# Substitutions in a minibinder against a DUF1376 protein

The starting design was a 76-residue minibinder that lay against its target, a DUF1376 domain-containing protein from Acidithiobacillus, mainly through its first strand and first helix.

Target sequence: MIPIEPYLTELSAIDPPIPLGTDLRCERWFNLDIVSLQNSEFIHTANPAEFMAGFLLWTRSFHQVPADSLPNNEAILSKLAGGYNYQSASWKKIRTMALHGWALCSDNRLYHPMVTDAILEILHPTGKRGRK

Starting binder sequence: GLKGEIFYLSFTIPKGDPKKDLLIIQKDELVPIFIKQFLEFAKQTDMVAEFELSPVIEGDNIVFKLEIDLRKKGDQ

Folding the sequences together gives this model.
């Protein structure tokens, strides 16, 4: 049996950016920060398969608990990104771009700053933090 | 993903220059980039993508709501 490779193997001391009980599964609309996306390498370089995989990871993380989080498990990540087999050539070809911007936190889960910003706007809707 | 799914996206244009409203969305490349990527993906995977874009004013912001209905051909 080939060992399952976690996406990131290093320990992280970075605190999760979202309170650990955050549950947005009743929220339908995923708000995208135009300024962050316009300036992202992902938006300007991803091909359609890479874009779709990355996009699915964003939207599916929105409905995880805690919101924003993905498991640090490549087999699970490949399934969430579009039903890939994590050992396949098609996944290996796109995985670097699909996982672009995801960062490991101290809870051993991955968080993405664009999804974080979208969630923080829901939690603090006055614009105090997101006006820029 | 592999099955039919509807995506509900919103793009918020922050308070500022009113010239950043609907014309910026058409010229700003984000909404066209999303539409193009979904269309190309659907073509490559034998799926159908349909889109609805609705602008809404929410306080000091213009919010563009994009619904994307991505489904397999034959799934109605």
């Amino acid at each position: 049996m080939i060992p399952i490779e976690p996406y990131l193997t290093e320990l992280s001391a970075i605190d999760p950016p979202i309170p650990l009980g955050t549950d947005l599964r009743c929220e339908r609309w995923f708000n995208l920060d135009i300024v962050s996306l316009q300036n992202s390498e992902f938006i300007h370089t991803a091909n359609p398969a890479e874009f779709m995989a990355g996009f699915l990871l964003w939207t599916r993380s929105f409905h995880q608990v805690p919101a924003d989080s993905l498991p640090n498990n490549e087999a699970i990540l490949s399934k969430l990104a579009g039903g890939y087999n994590y050992q396949s050539a098609s996944w290996k070809k796109i995985r670097t771009m699909a996982l672009h911007g995801w960062a490991l936190c101290s809870d051993n889960r991955l968080y993405h700053p664009m999804v974080t910003d979208a969630i923080l706007e829901i939690l603090h809707p006055t614009g105090k933090r997101g006006r820029k | 993903g592999l099955k039919g799914e509807i995506f509900y996206l919103s793009f918020t244009i922050p308070k500022g220059d009113p010239k950043k409203d609907l014309l910026i969305i058409q010229k700003d490349e984000l909404v066209p980039i999303f539409i193009k990527q979904f269309l190309e993906f659907a073509k490559q995977t034998d799926m159908v993508a349909e889109f609805e874009l609705s602008p809404v004013i929410e306080g000091d912001n213009i919010v563009f709501k994009l619904e994307i209905d991505l489904r397999k051909k034959g799934d109605q």

The binder's strand paired with the target's loop backbone at Phe30 and Leu32. Binder Phe7, Leu9, Phe34, Phe38 and Phe41 covered a hydrophobic surface that included target Leu32, Phe51, Met52 and Phe55, while binder Glu5 formed a salt bridge with target Arg60.

All structures and binding changes here were computed by a model that scores predicted interfaces, and none was measured. Each variant was compared with the template, the best design up to that point.

## 1. Q37L

Q37L ranked worse than the starting design. Gln37, in the binder's helix, had hydrogen-bonded to the backbone of target Ala46 and rested against Phe51. Leucine touched target Pro48 and Phe51 but could not make that bond, a trade that seemed unfavorable in this background.

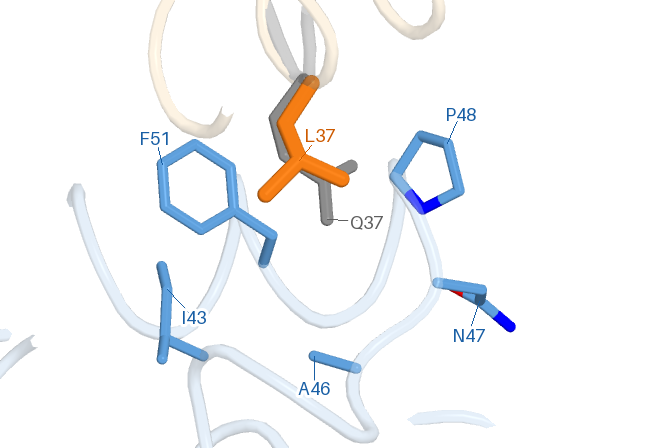
Q37L near target Ala46, Pro48 and Phe51, with the old side chain gray, the new one orange and target residues blue. Throughout, dashed lines are the polar contacts of just the one model drawn; the text goes by what most predictions agree on, which may be fewer bonds.

## 2. G1Q

G1Q scored level with the template and was not kept. The binder's terminal glycine had no steady contact, whereas glutamine formed a backbone hydrogen bond with target Gly82. A bond at a flexible chain end may be worth little.

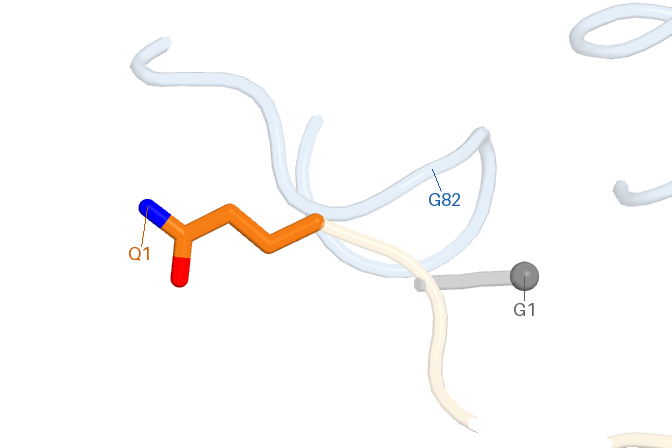
G1Q beside target Gly82, with the old binder laid onto the new pose.

## 3. F41P

The calculation strongly disfavored F41P, and the variant could not be placed reliably. Binder Phe41 had covered target Pro48 and Met52. Proline removed that ring and, lacking an amide hydrogen, probably disrupted the helix too.

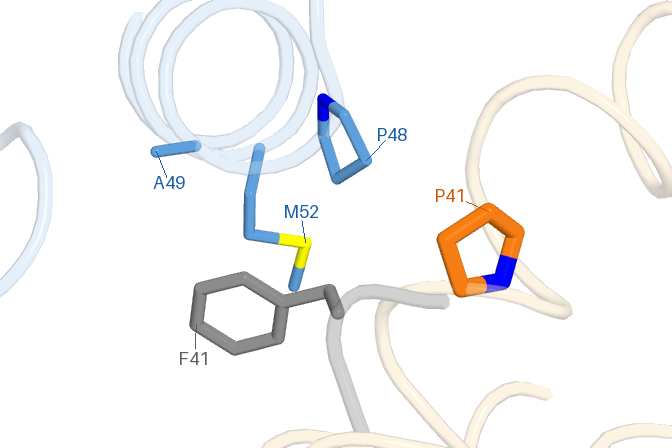
F41P laid onto the earlier pose, near target Pro48, Ala49 and Met52.

## 4. F34L

F34L scored above the starting design and became the template. In the binder's helix, Phe34 had touched target Leu32, Leu37, Ile43, Phe51 and Phe55; leucine kept Ile43, Phe51 and Phe55. Elsewhere, binder Gly1 and Leu2 gained backbone bonds to target Gly83 and Gly82. The smaller hydrophobic side chain may have let the binder settle more comfortably.

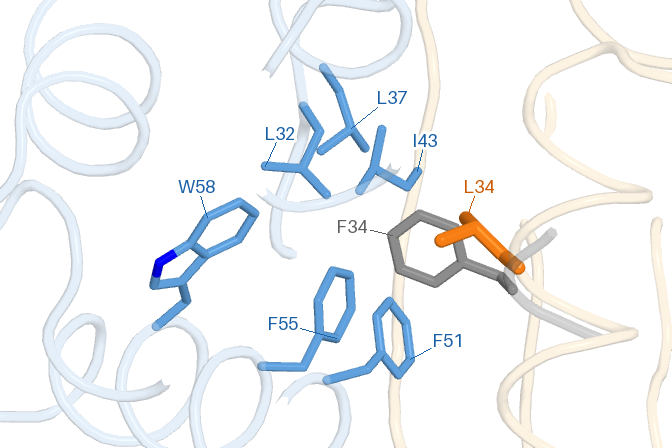
F34L among target Leu32, Leu37, Ile43, Phe51 and Phe55.

## 5. L22K

L22K left the ranking essentially unchanged, so the template stayed. Neither side chain at this binder helix position contacted the target steadily, which probably explains why a new charge was tolerated.

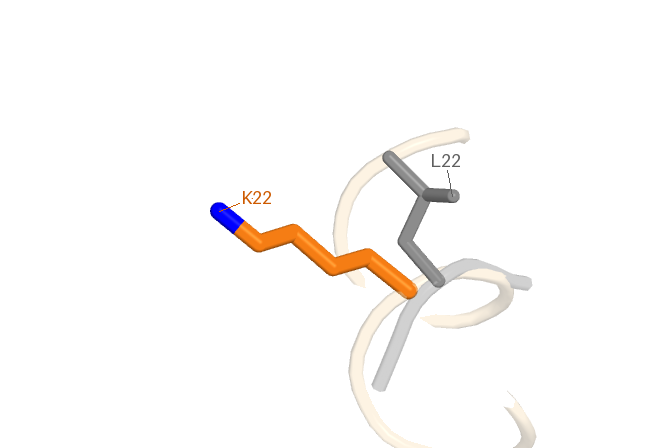
L22K, with no target residue close enough to be drawn.

## 6. K65W

K65W scored far below the template. Lys65, on the binder's third strand, had lain against target Trp29, but with tryptophan the model found no dependable arrangement. The bulky, rigid ring may not have fitted where a flexible lysine had.

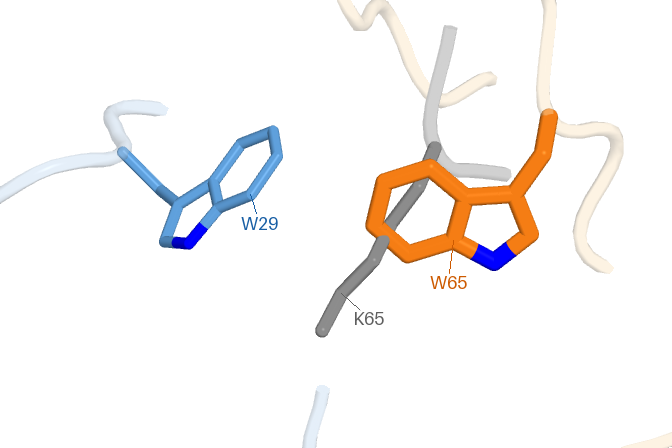
K65W beside target Trp29.

## 7. K65G

The calculation was indifferent to K65G, which was not adopted. Glycine only grazed target Trp29 and Arg131. Binder Ser10 gained a bond to the backbone of target Arg131, while binder Thr12 lost its bond to Asn31. Lysine's packing thus appeared dispensable, suggesting that tryptophan's problem had been bulk.

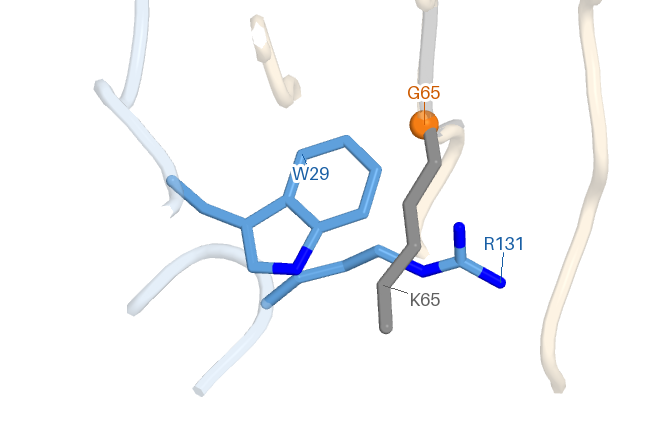
K65G near target Trp29 and Arg131.

## 8. E29Q

E29Q ranked alongside the template without replacing it. Both glutamate and glutamine at this binder helix position hydrogen-bonded to target Gln38, so the contact apparently needed no charge.

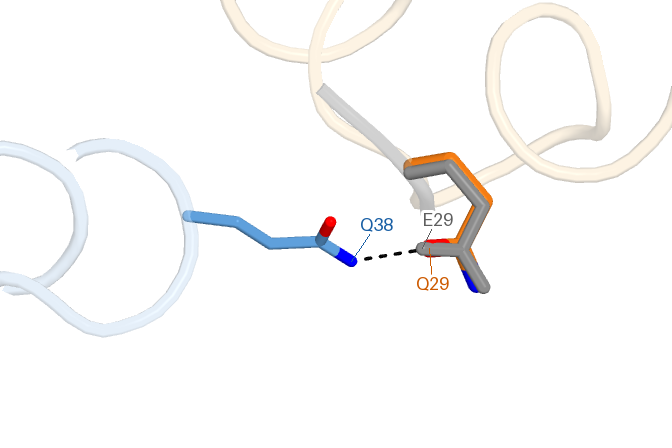
E29Q beside target Gln38.

## 9. D28L

D28L was disfavored. Asp28, in the binder's helix, had only brushed target Gln38, and leucine found no steady partner. Farther away, binder Phe7 lost contact with target Met52 and Thr59, although other contacts formed. The local contacts did not explain the decline.

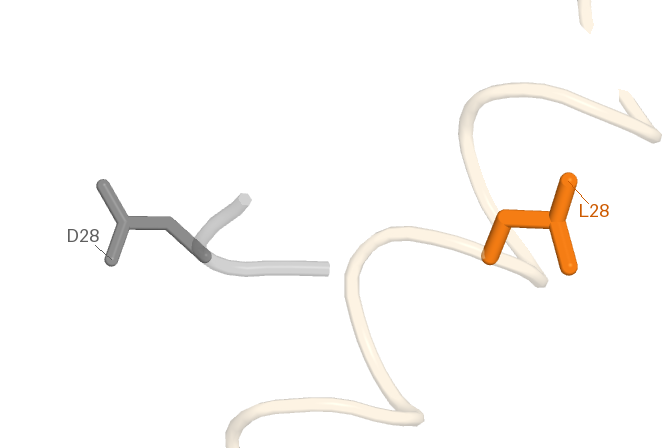
D28L, with the old binder laid onto the new pose and no target residue close enough to be drawn.

## 10. F7W, I24F, Q37T and E40Q

Together, F7W, I24F, Q37T and E40Q ranked far worse. On the binder's strand, Trp7 gained a hydrogen bond to target Thr59 but lost Met52. In the helix, Phe24 gave up isoleucine's contact with target Ile34, Thr37 exchanged the bond to target Ala46 for packing on Met52, and Gln40 stayed on target Pro48. The binder's terminal backbone bonds also disappeared. No single substitution could be blamed.

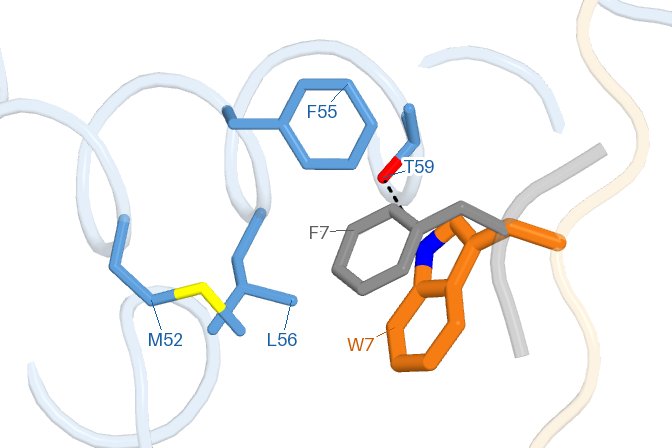
F7W among target Met52, Phe55, Leu56 and Thr59.

## 11. G1Q, D21E, I24L and Q37L

The calculation favored the combination of G1Q, D21E, I24L and Q37L, and all four passed into the new template. Binder Gln1 kept the backbone bond to target Gly83, and Glu21, like aspartate, had no steady contact. Binder Leu24 stayed on target Ile34, while binder Leu37 kept target Phe51 but lost the Ala46 bond.

These contacts did not explain the gain. On the starting design, G1Q alone had been neutral and Q37L alone unfavorable, so the credit could only go to the set in this background.

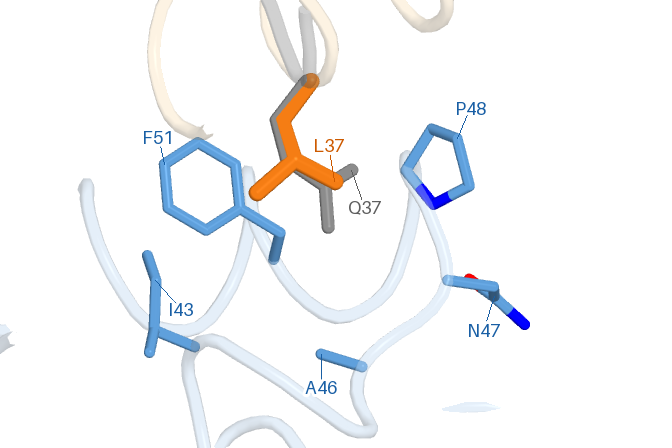
Q37L near target Ile43, Ala46, Pro48 and Phe51.

## 12. F7A

With F7A, the design fell far below the template and had no reliable pose. The ring of binder Phe7 had spanned target Met52, Phe55, Leu56 and Thr59. A methyl group was presumably too small to cover this largely nonpolar helix face.

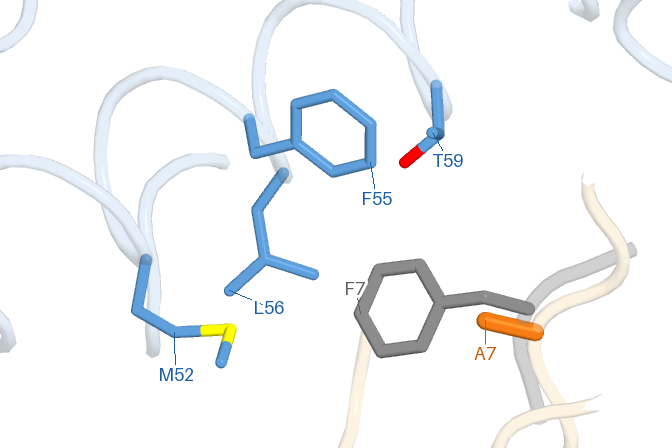
F7A laid onto the earlier pose, near target Met52, Phe55, Leu56 and Thr59.

## 13. Q1K, F7L, D28S and E40F

Combining Q1K, F7L, D28S and E40F ranked far worse and left the binder's placement uncertain. In the template, binder Gln1 had bonded to target Gly83, Asp28 had grazed target Gln38, and Glu40 had rested on target Pro48. Losing the ring at binder position 7 was a plausible cause, given F7A, but was not isolated here.

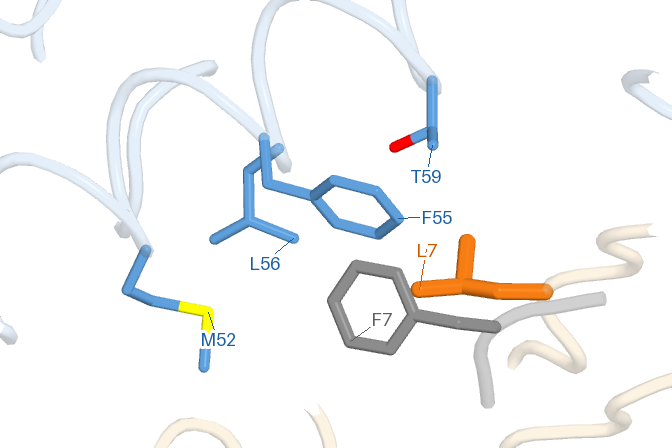
F7L near target Met52, Phe55, Leu56 and Thr59.

## 14. L30R

L30R was heavily disfavored. Leu30, in the binder's helix, had packed against target Ile34 and Leu37 and made a hydrogen bond to Gln38 involving the backbone. Arginine held no steady contact, and binder Ser10 lost a bond to target Asn31. A charged group probably suited this hydrophobic patch poorly.

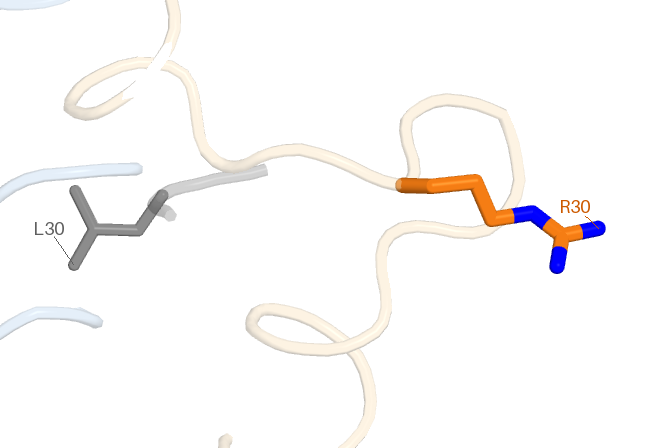
L30R, with the old binder laid onto the new pose and no target residue close enough to be drawn.

## 15. T12Y

T12Y scored far below the template. Thr12, on the binder's pairing strand, had hydrogen-bonded to target Asn31; tyrosine merely leaned on it. Nearby binder Ser10 also lost a bond to Asn31 and its contact with target Trp29. The large ring likely disturbed a polar network built around short side chains.

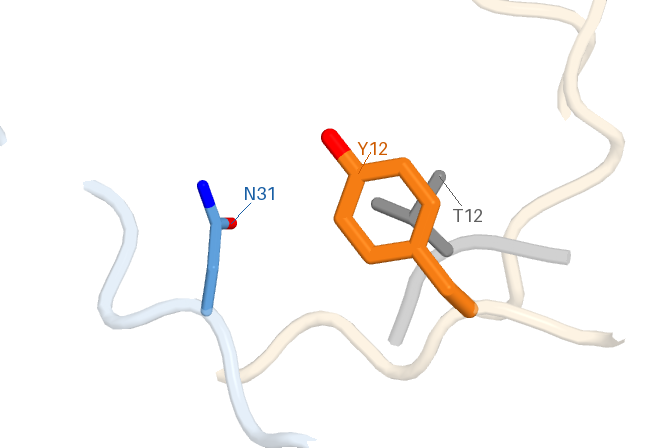
T12Y beside target Asn31.

## 16. G16N

G16N ranked better and was carried forward as the template. Neither residue in this binder loop touched the target steadily. However, binder Thr12 gained a backbone hydrogen bond with target Asn31, Pro14 reached target Thr126, and Leu9 packed on target Leu32, while some contacts, including binder Phe7 with target Thr59, were lost. The benefit was presumably indirect, perhaps through a change in loop shape.

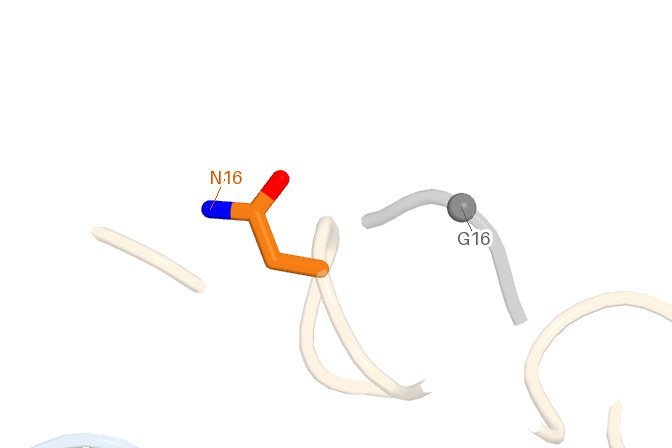
G16N, with the old binder laid onto the new pose and no target residue close enough to be drawn.

## 17. L2K, F7T, L9E and L66I

The set L2K, F7T, L9E and L66I was strongly disfavored, with no trustworthy pose. Binder Leu2, Phe7 and Leu9 had together covered target Leu32, Phe55 and Leu56, whereas binder Leu66 had scarcely reached target Trp29. Placing polar and charged groups against that hydrophobic surface probably did the harm, though their separate effects were unknown.

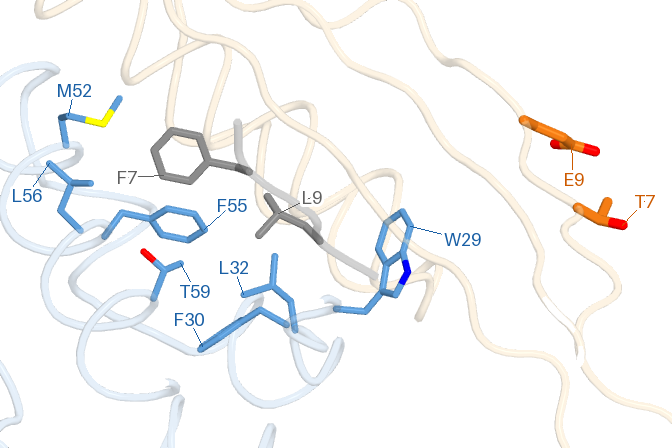
F7T and L9E laid onto the earlier pose, near target Leu32, Phe55 and Leu56.

## 18. F41L

F41L scored below the template. Binder Phe41 had covered target Pro48, Ala49 and Met52, but leucine reached only Met52, and binder Gln44 also lost target Pro48. Leucine suits a helix, so the cost more likely came from reduced coverage.

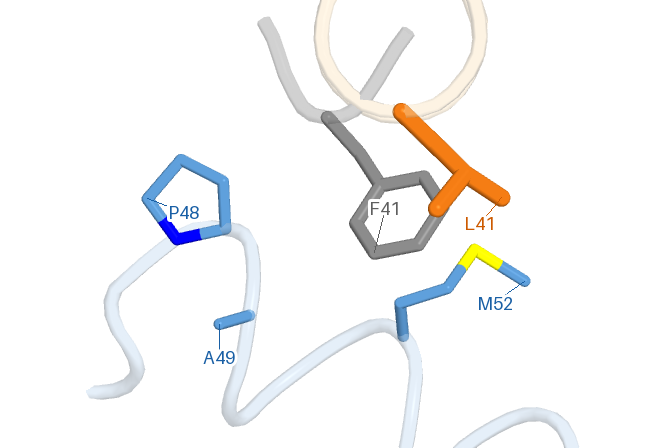
F41L near target Pro48, Ala49 and Met52.

## 19. L30R

On the template carrying G16N, L30R ranked far worse, as it had before. Arginine now touched target Val35 and Gln38, with a backbone hydrogen bond to the latter, but gave up leucine's packing on target Ile34 and Leu37. Binder Leu9 and Ile13 also lost hydrophobic contacts. The new polar contact apparently could not replace that packing.

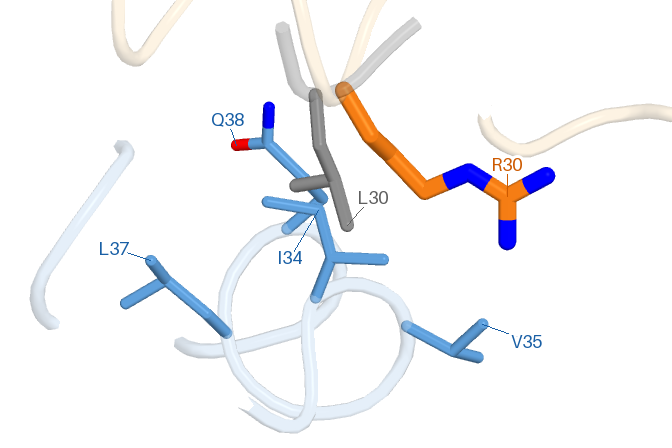
L30R near target Ile34, Val35, Leu37 and Gln38.

## The best design and what the target wants

The best design came from variant 16 and carried G1Q, G16N, D21E, I24L, F34L and Q37L. It ranked far better than the start, with a confidently predicted interface.

Final binder sequence: QLKGEIFYLSFTIPKNDPKKELLLIQKDELVPILIKLFLEFAKQTDMVAEFELSPVIEGDNIVFKLEIDLRKKGDQ

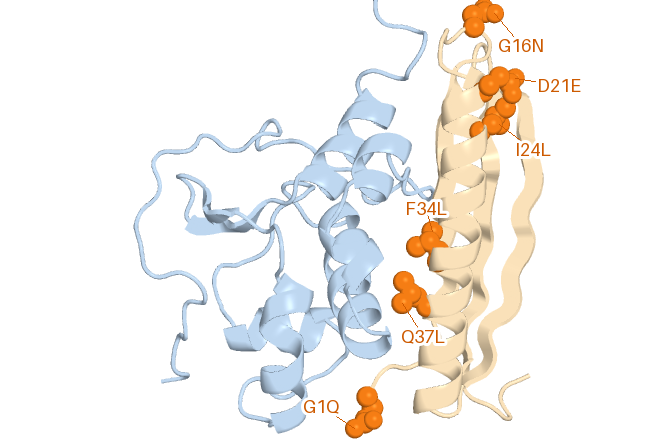
The whole final complex, with the target pale blue, the binder pale orange and side chains that differ from the start as orange spheres.

The predictions favored a binder strand paired with the backbone of target Phe30 and Leu32, with a short polar side chain such as Thr12 bonding to target Asn31. Beside it, they favored hydrophobic coverage: phenylalanine at binder position 7 over target Phe55 and Leu56, phenylalanine at 41 over target Pro48 and Met52, and leucine at 30 against target Ile34 and Leu37. At binder position 34, near target Phe51, leucine ranked better than phenylalanine. Binder Leu9, Phe38 and the Glu5 salt bridge remained in the final interface, but were never tested singly.

The calculation disfavored shrinking the rings at binder positions 7 and 41, proline at 41, arginine at 30, leucine at 28, and bulky aromatics at 12 or 65. Binder positions 22 and 29 tolerated the changes tried, while the effect of leucine at 37 could not be assumed from one design to the next. Asparagine at binder position 16 was favored without steady target contact, so loops beside the interface also deserved attention.